The target is the ABM domain-containing protein from Pyrinomonadaceae.

Target sequence: MTNNKNIVLIARLKVKKDSVERAKQAALAIVEDSRAEKGCLNYDFHQAIDDESVFIWHETWENEAAIEAHGKSKHFDAFSRQIKDLIDEPLQITLTKMVSEKARINRV

Starting antibody Fv, with heavy (H:) and light (L:) chains each numbered sequentially: VH: QVQLQESGPGLVKPSETLSLTCAVSGYSIKDGHFVGWIRQPPGKGLEWIGSIFLFVITFYNPSLKSRVTISVDTSKNQFSLKLSSVTAADTAVYYCAGFDRNSFSIDNWGQGTLVTVSS VL: QSVLTQPPSVSAAPGQKVTISCSGSSSNSGPYYFSWYQQLPGTAPKRLIYDNNKPDSGIPDRFSGSKSGTSATLGITGLQTGDEADYYCGTSTFIRGQVFGGGTKLEIK

Predicted complex (target, then binder):
Amino acid sequence: MTNNKNIVLIARLKVKKDSVERAKQAALAIVEDSRAEKGCLNYDFHQAIDDESVFIWHETWENEAAIEAHGKSKHFDAFSRQIKDLIDEPLQITLTKMVSEKARINRV
Amino acid sequence: QVQLQESGPGLVKPSETLSLTCAVSGYSIKDGHFVGWIRQPPGKGLEWIGSIFLFVITFYNPSLKSRVTISVDTSKNQFSLKLSSVTAADTAVYYCAGFDRNSFSIDNWGQGTLVTVSS
Amino acid sequence: QSVLTQPPSVSAAPGQKVTISCSGSSSNSGPYYFSWYQQLPGTAPKRLIYDNNKPDSGIPDRFSGSKSGTSATLGITGLQTGDEADYYCGTSTFIRGQVFGGGTKLEIK
Repeated sequence: MTNNKNIVLIARLKVKKDSVERAKQAALAIVEDSRAEKGCLNYDFHQAIDDESVFIWHETWENEAAIEAHGKSKHFDAFSRQIKDLIDEPLQITLTKMVSEKARINRV
Repeated sequence: QVQLQESGPGLVKPSETLSLTCAVSGYSIKDGHFVGWIRQPPGKGLEWIGSIFLFVITFYNPSLKSRVTISVDTSKNQFSLKLSSVTAADTAVYYCAGFDRNSFSIDNWGQGTLVTVSS
Repeated sequence: QSVLTQPPSVSAAPGQKVTISCSGSSSNSGPYYFSWYQQLPGTAPKRLIYDNNKPDSGIPDRFSGSKSGTSATLGITGLQTGDEADYYCGTSTFIRGQVFGGGTKLEIK
């Protein structure tokens, strides 16, 4: 059985330089609730090494309906309200499908 | 009562940037509304241009994505459209739109403004 | 490129019933939620139906919507001359936005 209908969502957010820590904490606060959503297969939150004001999400969802439910969730709504005055550029979302084979957890 | 009103130049030269503003009344965009732009070439059907959700996330029609920017000015309770490198094919009535956050359908339409791309 | 197919026109006499079809050509995995919009001559569109079958506020009961699989139908009974308009179906998704049918012109003859 393949996972070819899973969707990998890459999101990028740039915040104001004086808002890095507040934005980071707001995003961290919803990680566990997002991971617990039906249809969430992966939800990882990252900070760019070369620019602390840039954050990246790597998410895997079973389908678009799962992503819609995430966007409607109370924790996403709370997050968006916390960061609306902290952002420098709007959140950029790219939907992808994984075209390589599944990641290998152990060395080959 | 939510009301949306487009404004901007009605004539744009080829290769330039089309720029429109939508004034919002009846609610505050900062409260996490879902808004965007639709266009309709004269005598033709409706085409979605793009949307912005909760002030934070933008979505664009893939066919226009490379040329489109949607932005928000919360201090003026307005949002805007910029469409770069226009041609005669971009001549249309442009509507600003409010989207239902639950159904994602369009529950409010502006009056529309005709933008003509011509020399 | 998503496609919603509507007949270019339909016609009926005052007082009669008409249906307008909307057929999706995509077999994607997401559920379809259909909406219908009325555009009277020279005006902006107005939402009639959302979530397949829910009338918008103030829409008379003679307008109805239904869904079957990837297809939707707008029904209009008790046709009035003021119903002469273009009718658009649409599907709405959170991320991919709005897809519209090509529109159907309703003529009252």

All structures and binding outcomes described here are computed; none is measured.

## Mutant 1

Glutamate in place of H:Leu54, glutamine in place of L:Phe94 and lysine in place of L:Arg96 give a mutant that comes out far behind the starting design in the prediction. Originally, H:Leu54 in CDR-H2 rests against target Phe76 and Ser80. In CDR-L3, L:Phe94 lies on target Glu68 and Gly71, and L:Arg96 forms a salt bridge with target Glu64. The mutant cannot be placed reliably on the target. Making two hydrophobic contact residues polar is a plausible cause, but no mutation can be blamed individually.

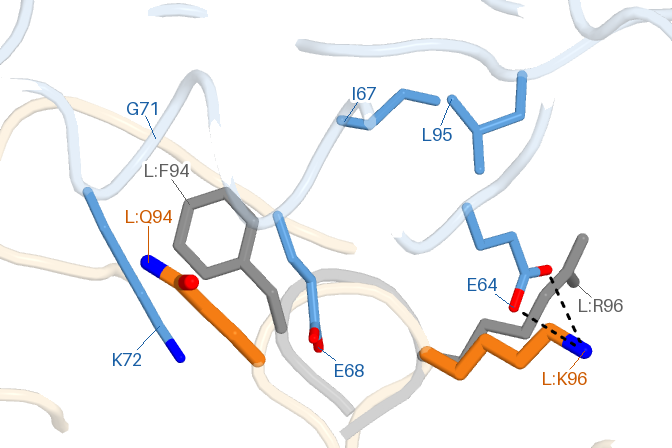
Glutamine in place of L:Phe94 and lysine in place of L:Arg96 near target Glu64, Glu68 and Gly71, with old side chains gray, new ones orange and target residues blue. Dashes in these pictures mark polar contacts in a single prediction; the discussion ignores those that don't recur across predictions.

## Mutant 2

Tyrosine in place of L:Pro31 scores about level with the starting design and is not kept. Neither residue makes a lasting contact with the target from this CDR-L1 position, which probably explains the indifference.

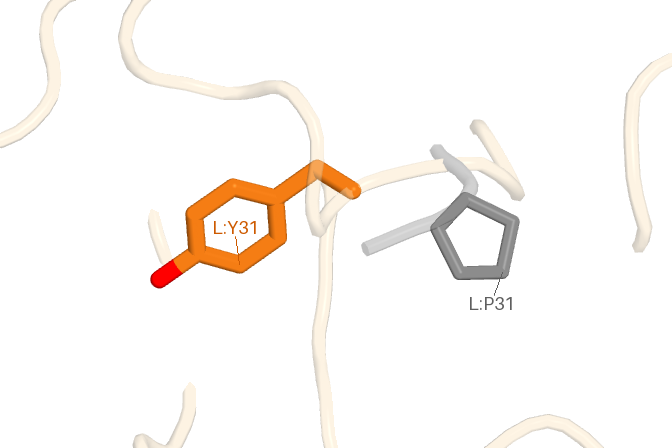
Tyrosine in place of L:Pro31, with the old binder overlaid on the new pose and no target residue close enough to draw.

## Mutant 3

With leucine in place of H:Phe53, methionine in place of H:Phe104 and valine in place of L:Phe94, the mutant is far inferior to the starting design by the score. The three rings originally cover neighboring helical residues of the target: H:Phe53 meets Phe76, H:Phe104 meets Glu68 and Lys72, and L:Phe94 meets Glu68 and Gly71. No dependable pose remains although all the replacements are hydrophobic, suggesting that shape or size matters at one or more of these positions.

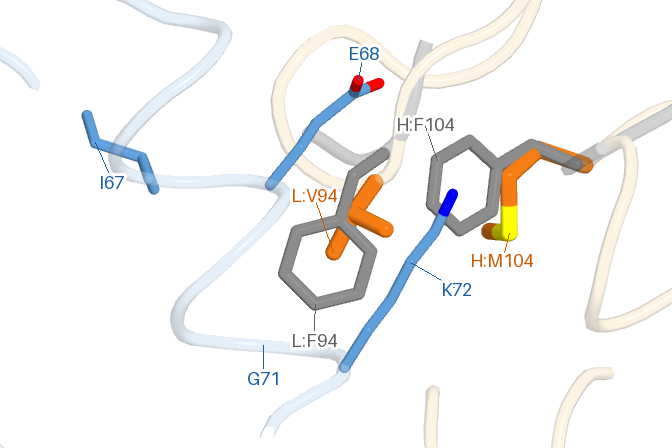
Valine in place of L:Phe94 and methionine in place of H:Phe104, beside target Glu68, Gly71 and Lys72.

## Mutant 4

Arginine in place of H:Asn102 leaves the prediction essentially unchanged, so the starting design stays. Both residues hydrogen-bond to target Lys72 through the CDR-H3 backbone, an interaction that need not depend on the side chain.

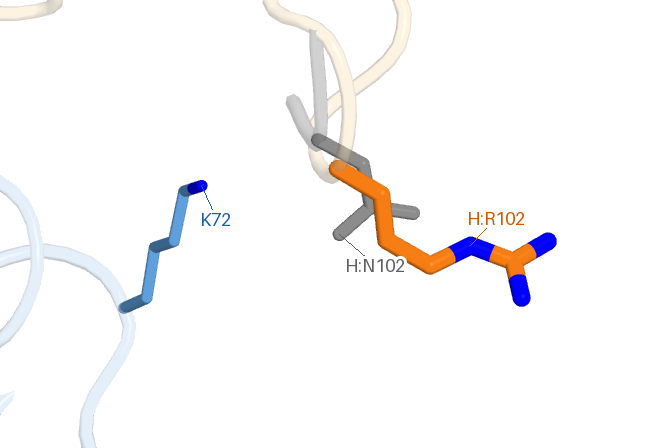
Arginine in place of H:Asn102, beside target Lys72.

## Mutant 5

Threonine in place of H:Ile57 comes out about even with the starting design and is not retained. In CDR-H2, isoleucine touches a hydrophobic group of target residues, Phe76, Leu91 and Ile93, of which the smaller threonine keeps only Leu91. H:Leu54 also loses target Phe76, while L:Tyr32 gains contact with target Glu64. The thinner packing carries no evident penalty.

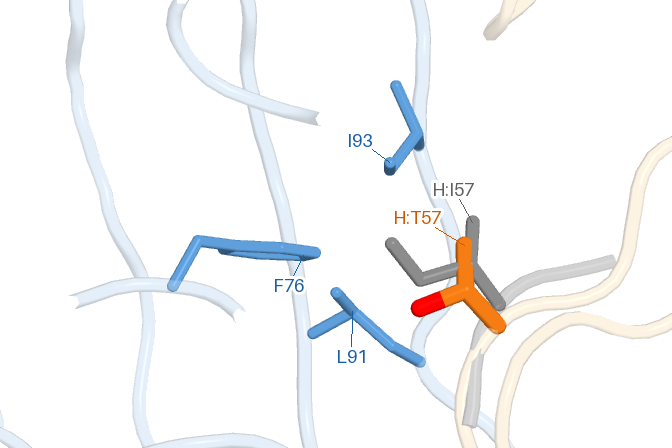
Threonine in place of H:Ile57, with target Phe76, Leu91 and Ile93.

## Mutant 6

Leucine in place of L:Phe94, phenylalanine in place of L:Ile95 and methionine in place of L:Arg96 put the mutant far behind the starting design in the prediction. In the original CDR-L3, L:Ile95 nestles against target Ile67 and Leu95, flanked by the ring on target Glu68 and Gly71 and the salt bridge to target Glu64. The mutant has no trustworthy pose. Methionine cannot form that salt bridge and the reshaped neighbors may fit poorly, but these effects are not separated.

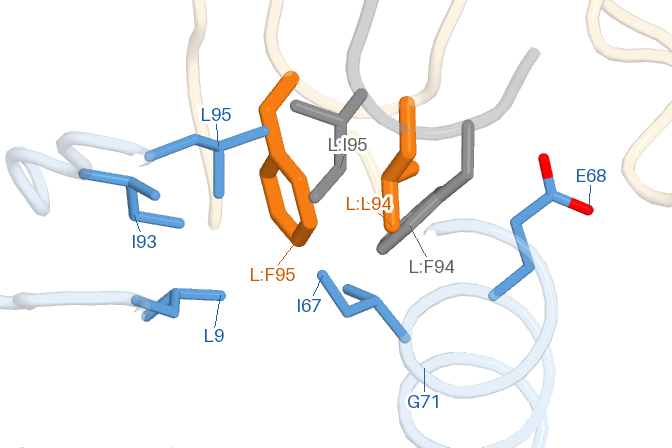
Phenylalanine in place of L:Ile95 and leucine in place of L:Phe94, near target Ile67, Glu68, Gly71 and Leu95.

## Mutant 7

Serine in place of H:Thr58 is neither superior nor inferior by the score, and the starting design stands. Threonine leans on target Pro90, whereas serine, lacking a methyl group, only grazes target Pro90 and Leu91. This CDR-H2 contact appears to contribute little.

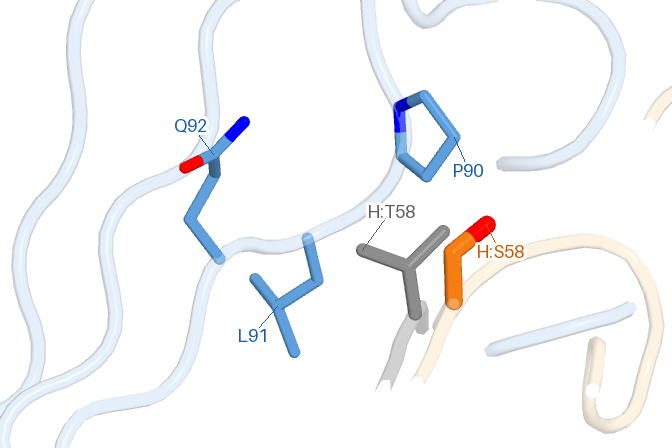
Serine in place of H:Thr58, beside target Pro90, Leu91 and Gln92.

## Mutant 8

Glycine in place of L:Arg96 is far inferior to the starting design by the score. It removes the side chain that both lies against target Glu64 and pairs with its charge, and the complex no longer has a well-defined pose. As the sole mutation, it shows that this position matters. The lost interaction is a likely cause, although glycine may also loosen CDR-L3.

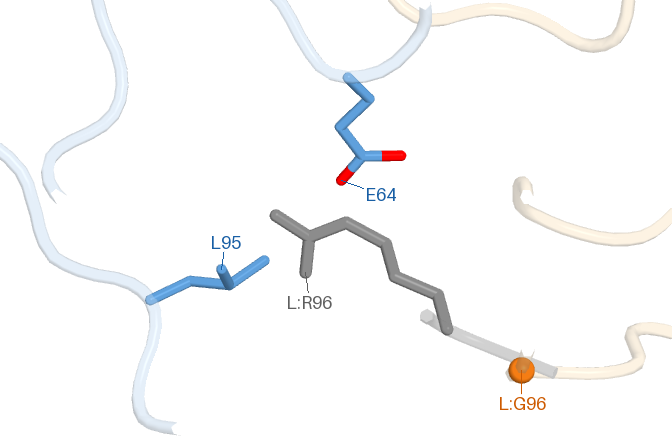
Glycine in place of L:Arg96, overlaid on the earlier design's pose, with target Glu64 and Leu95.

## Mutant 9

The mutant with valine in place of H:Leu54 and glutamine in place of L:Arg96 comes out behind the starting design in the prediction. Valine is shorter than the leucine that reaches target Phe76 and Ser80, and glutamine has no charge to offer target Glu64. Either change could be responsible, and the pose is too uncertain to assign new contacts.

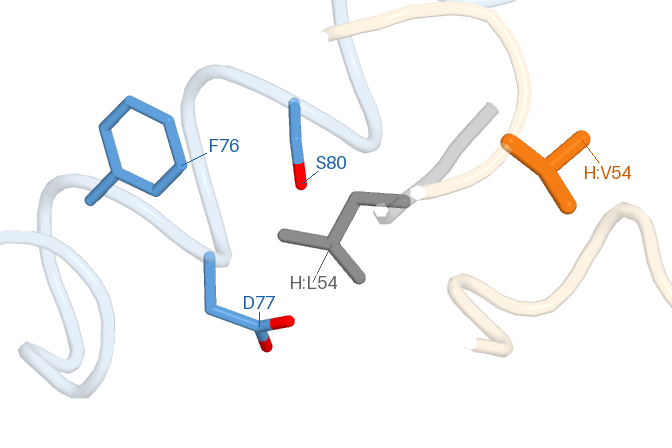
Valine in place of H:Leu54, near target Phe76, Asp77 and Ser80.

## Mutant 10

Alanine in place of H:Val56 roughly ties with the starting design and is not kept. Valine contacts target Ser80 and Ile83, alanine contacts target Ile87, and both make a main-chain hydrogen bond with the backbone of target Leu91. Nearby, H:Leu54 loses target Phe76 and H:Ile57 loses target Ile93. L:Phe94 gains target Phe76 and trades its packing against target Glu68 for a backbone hydrogen bond. These gains and losses may offset one another.

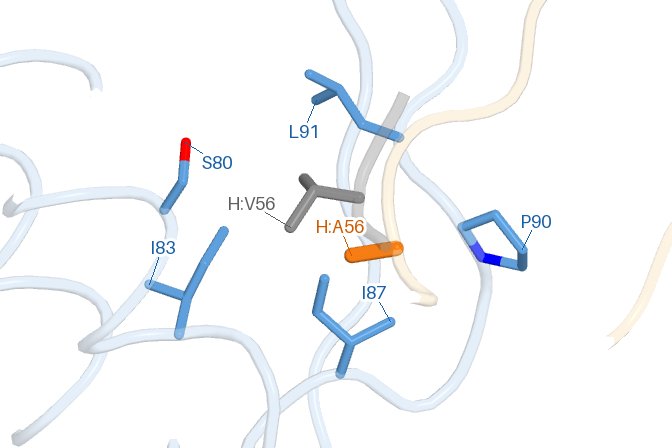
Alanine in place of H:Val56, with target Ser80, Ile83, Ile87 and Leu91.

## Mutant 11

With isoleucine in place of H:Val56 and serine in place of L:Thr93, the mutant comes out ahead of the starting design in the prediction and becomes the best design so far. Isoleucine keeps valine's contacts, including the backbone bond to target Leu91, and extends to target Phe79, Lys84 and Ile87. Its extra carbon plausibly fills this largely hydrophobic patch more completely.

L:Ser93 hydrogen-bonds to target Glu64, which threonine only brushes. In addition, H:Lys30 gains a backbone hydrogen bond to target Arg81, and H:Phe53 reaches target Gly71. Both mutations add contacts, so the credit cannot be assigned to either.

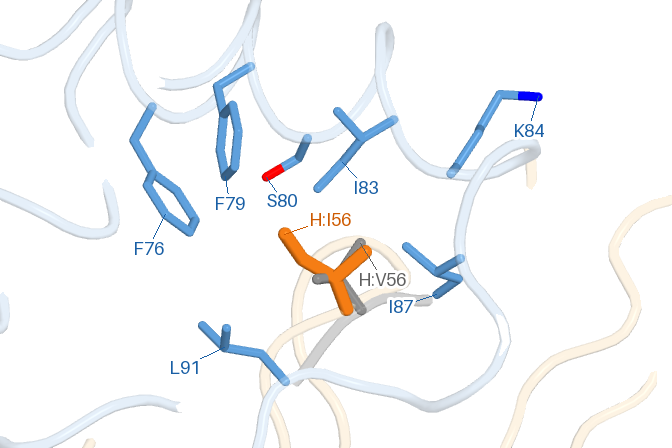
Isoleucine in place of H:Val56, among target Phe79, Ser80, Ile83, Lys84, Ile87 and Leu91.

## Mutant 12

Tryptophan in place of L:Ser29 scores on a par with the best design so far and is not adopted. The CDR-L1 serine scarcely reaches target Glu64, while the large indole settles against target Ile7. This added hydrophobic contact brings no predicted benefit.

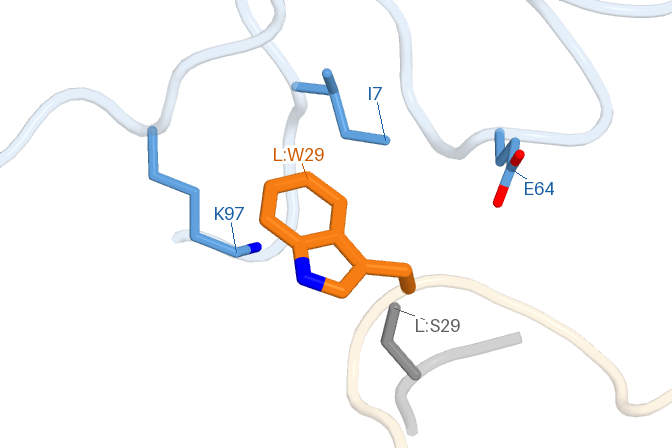
Tryptophan in place of L:Ser29, near target Ile7, Glu64 and Lys97.

## Mutant 13

Histidine in place of L:Arg96 comes out level with the best design so far, which stays unchanged. The salt bridge to target Glu64 gives way to a hydrogen bond and packing with the same residue. L:Ser93 moves its hydrogen bond from target Glu64 to Glu68, which also gains a backbone bond from L:Phe94. H:Arg101 gains a salt bridge to target Asp77, while H:Ile56 and H:Thr58 lose target Phe79 and Pro90, respectively. Unlike glycine, histidine still engages target Glu64, which may be why it is tolerated.

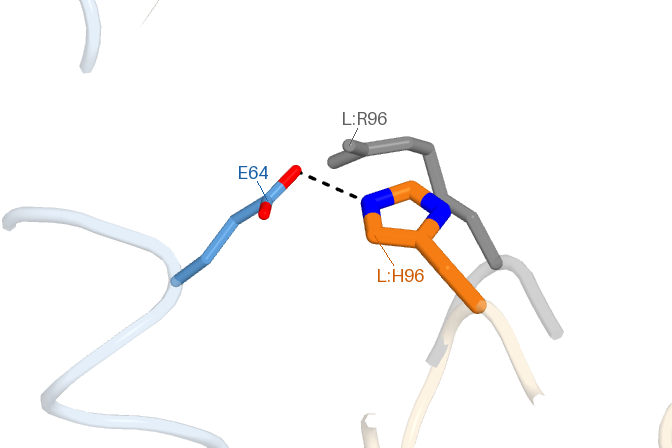
Histidine in place of L:Arg96, beside target Glu64.

## Mutant 14

Aspartate in place of H:Asn102, aspartate in place of H:Phe104 and histidine in place of L:Arg96 are together superior by the score to the best design so far, and all three are carried forward. In CDR-H3, the ring lying on target Glu68 and Lys72 becomes a carboxylate that forms a salt bridge with that lysine, despite the like charge of the glutamate. H:Asp102 has no stable contact, whereas asparagine has a marginal one with target Lys72. L:His96 replaces the salt bridge to target Glu64 with a hydrogen bond, and L:Ser93 loses its own bond there.

Elsewhere, H:Phe53 gains contact with target Lys72, H:Arg101 hydrogen-bonds to that lysine's backbone, and H:Leu54 meets target Asp77. Since histidine alone makes no difference, the gain probably involves one or both aspartates, perhaps through closer engagement of target Lys72.

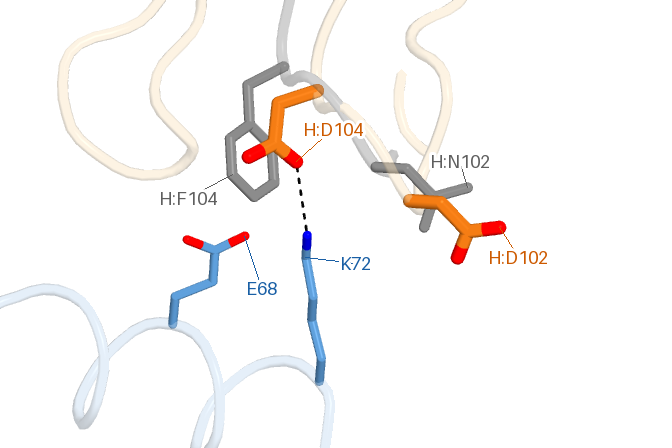
Aspartates in place of H:Phe104 and H:Asn102, with target Glu68 and Lys72.

## Mutant 15

Leucine in place of H:Ile57 moves ahead of the best design so far in the prediction and is kept. Both isomers rest on target Phe76, so the contacts do not explain the gain. Branching farther from the backbone may give a better fit against the ring.

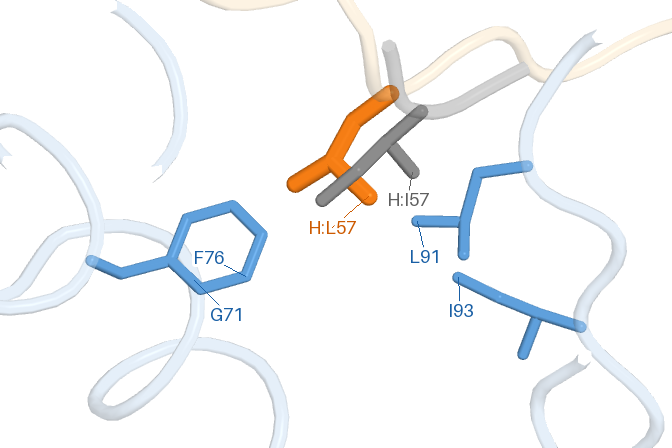
Leucine in place of H:Ile57, with target Gly71, Phe76, Leu91 and Ile93.

## Mutant 16

Tyrosine in place of L:Pro31, now made in the best design so far, falls far behind it in the prediction and is discarded. Proline has no persistent contact, whereas tyrosine reaches target Ala65. In CDR-H2, H:Phe53, H:Leu54 and H:Ile56 lose target Lys72, Asp77 and Phe76, respectively, although H:Ile56 gains target Ile87 and H:Leu57 gains target Leu91 and Ile93. The same mutation is harmless in mutant 2, where it makes no lasting contact. Here the bulky ring may change how the antibody sits.

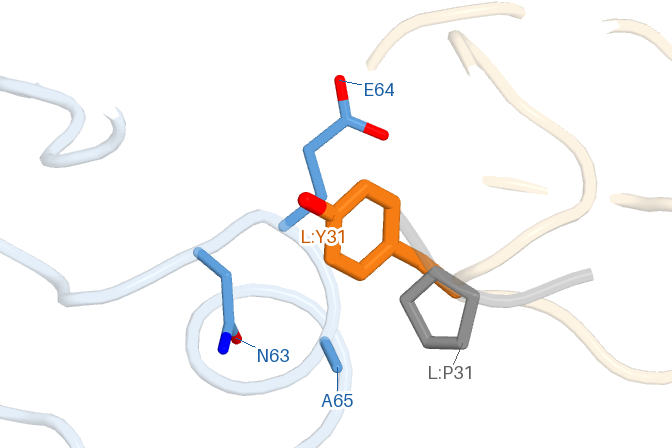
Tyrosine in place of L:Pro31, with the old binder overlaid on the new pose, near target Asn63, Glu64 and Ala65.

## Mutant 17

Glutamate in place of H:Gly32, threonine in place of H:Ile56 and glycine in place of H:Asp104 make a mutant far inferior by the score to the best design so far. H:Gly32 in CDR-H1 only skims target Arg81, and glutamate finds no regular partner. H:Thr56 keeps target Ser80 and Ile83 and bonds to the Leu91 backbone, but lacks isoleucine's contacts with target Phe76 and Phe79. H:Gly104 forfeits the salt bridge to target Lys72.

The pose shifts: H:Phe53 loses its packing and H:Arg101 a backbone bond with target Lys72, and H:Leu54 moves from target Asp77 to Ser80. A salt bridge from H:Arg101 to target Asp77 and contact between H:Leu57 and target Leu91 do not compensate. Lost hydrophobic packing and charge pairing are both plausible causes.

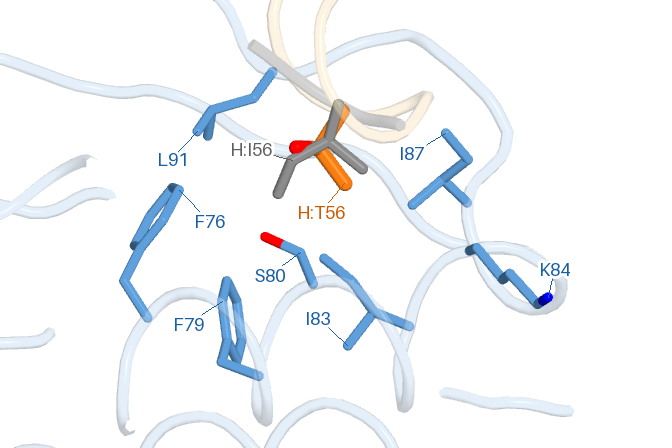
Threonine in place of H:Ile56, among target Phe76, Phe79, Ser80, Ile83 and Leu91.

## Mutant 18

Asparagine in place of H:Leu54 is superior by the score to the best design so far and is retained. Leucine presses a nonpolar side chain against target Asp77, whereas asparagine hydrogen-bonds to it, and H:Ile56 also regains target Ile87. An amide donor probably suits this carboxylate better. The glutamate and valine tried here earlier offer no such donor, although both come with other mutations and in a different background.

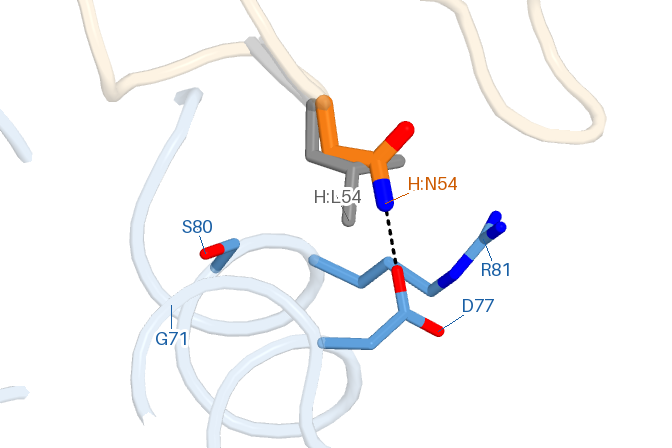
Asparagine in place of H:Leu54, near target Asp77, Ser80 and Arg81.

## The final design and what the target favors

Mutant 18 is the overall best and comes out far ahead of the starting design in the prediction. It differs from the start in carrying H:Asn54, H:Ile56, H:Leu57, H:Asp102, H:Asp104, L:Ser93 and L:His96.

Final sequence: VH: QVQLQESGPGLVKPSETLSLTCAVSGYSIKDGHFVGWIRQPPGKGLEWIGSIFNFILTFYNPSLKSRVTISVDTSKNQFSLKLSSVTAADTAVYYCAGFDRDSDSIDNWGQGTLVTVSS VL: QSVLTQPPSVSAAPGQKVTISCSGSSSNSGPYYFSWYQQLPGTAPKRLIYDNNKPDSGIPDRFSGSKSGTSATLGITGLQTGDEADYYCGTSSFIHGQVFGGGTKLEIK

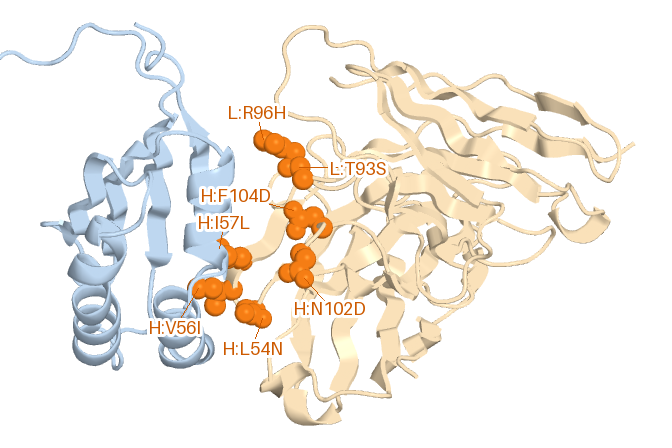
The whole final complex, with the target pale blue, the binder pale orange and side chains that differ from the start as orange spheres.

The predictions favor hydrophobic packing along the target's helical surface. Isoleucine at H:56 covers the patch around target Phe76, Phe79, Ile83 and Ile87, and leucine at H:57 meets target Gly71 and Phe76. The best design also keeps phenylalanines at H:53, H:55 and L:94, and isoleucine at L:95 against target Ile67 and Leu95.

Around this packing, the predictions favor polar partners for the target's charges: an amide at H:54 for Asp77, arginine or histidine at L:96 for Glu64 and, with less certainty, aspartate at H:104 for Lys72. H:Arg101 also holds that lysine, and the backbones of H:Lys30 and H:Asp31 bond to target Arg81.

They disfavor removing the side chain at L:96 and placing tyrosine at L:31 where it reaches the target. On the weaker evidence of combined mutations, they also argue against giving up the ring at L:94, or making H:56 polar while removing the acid at H:104.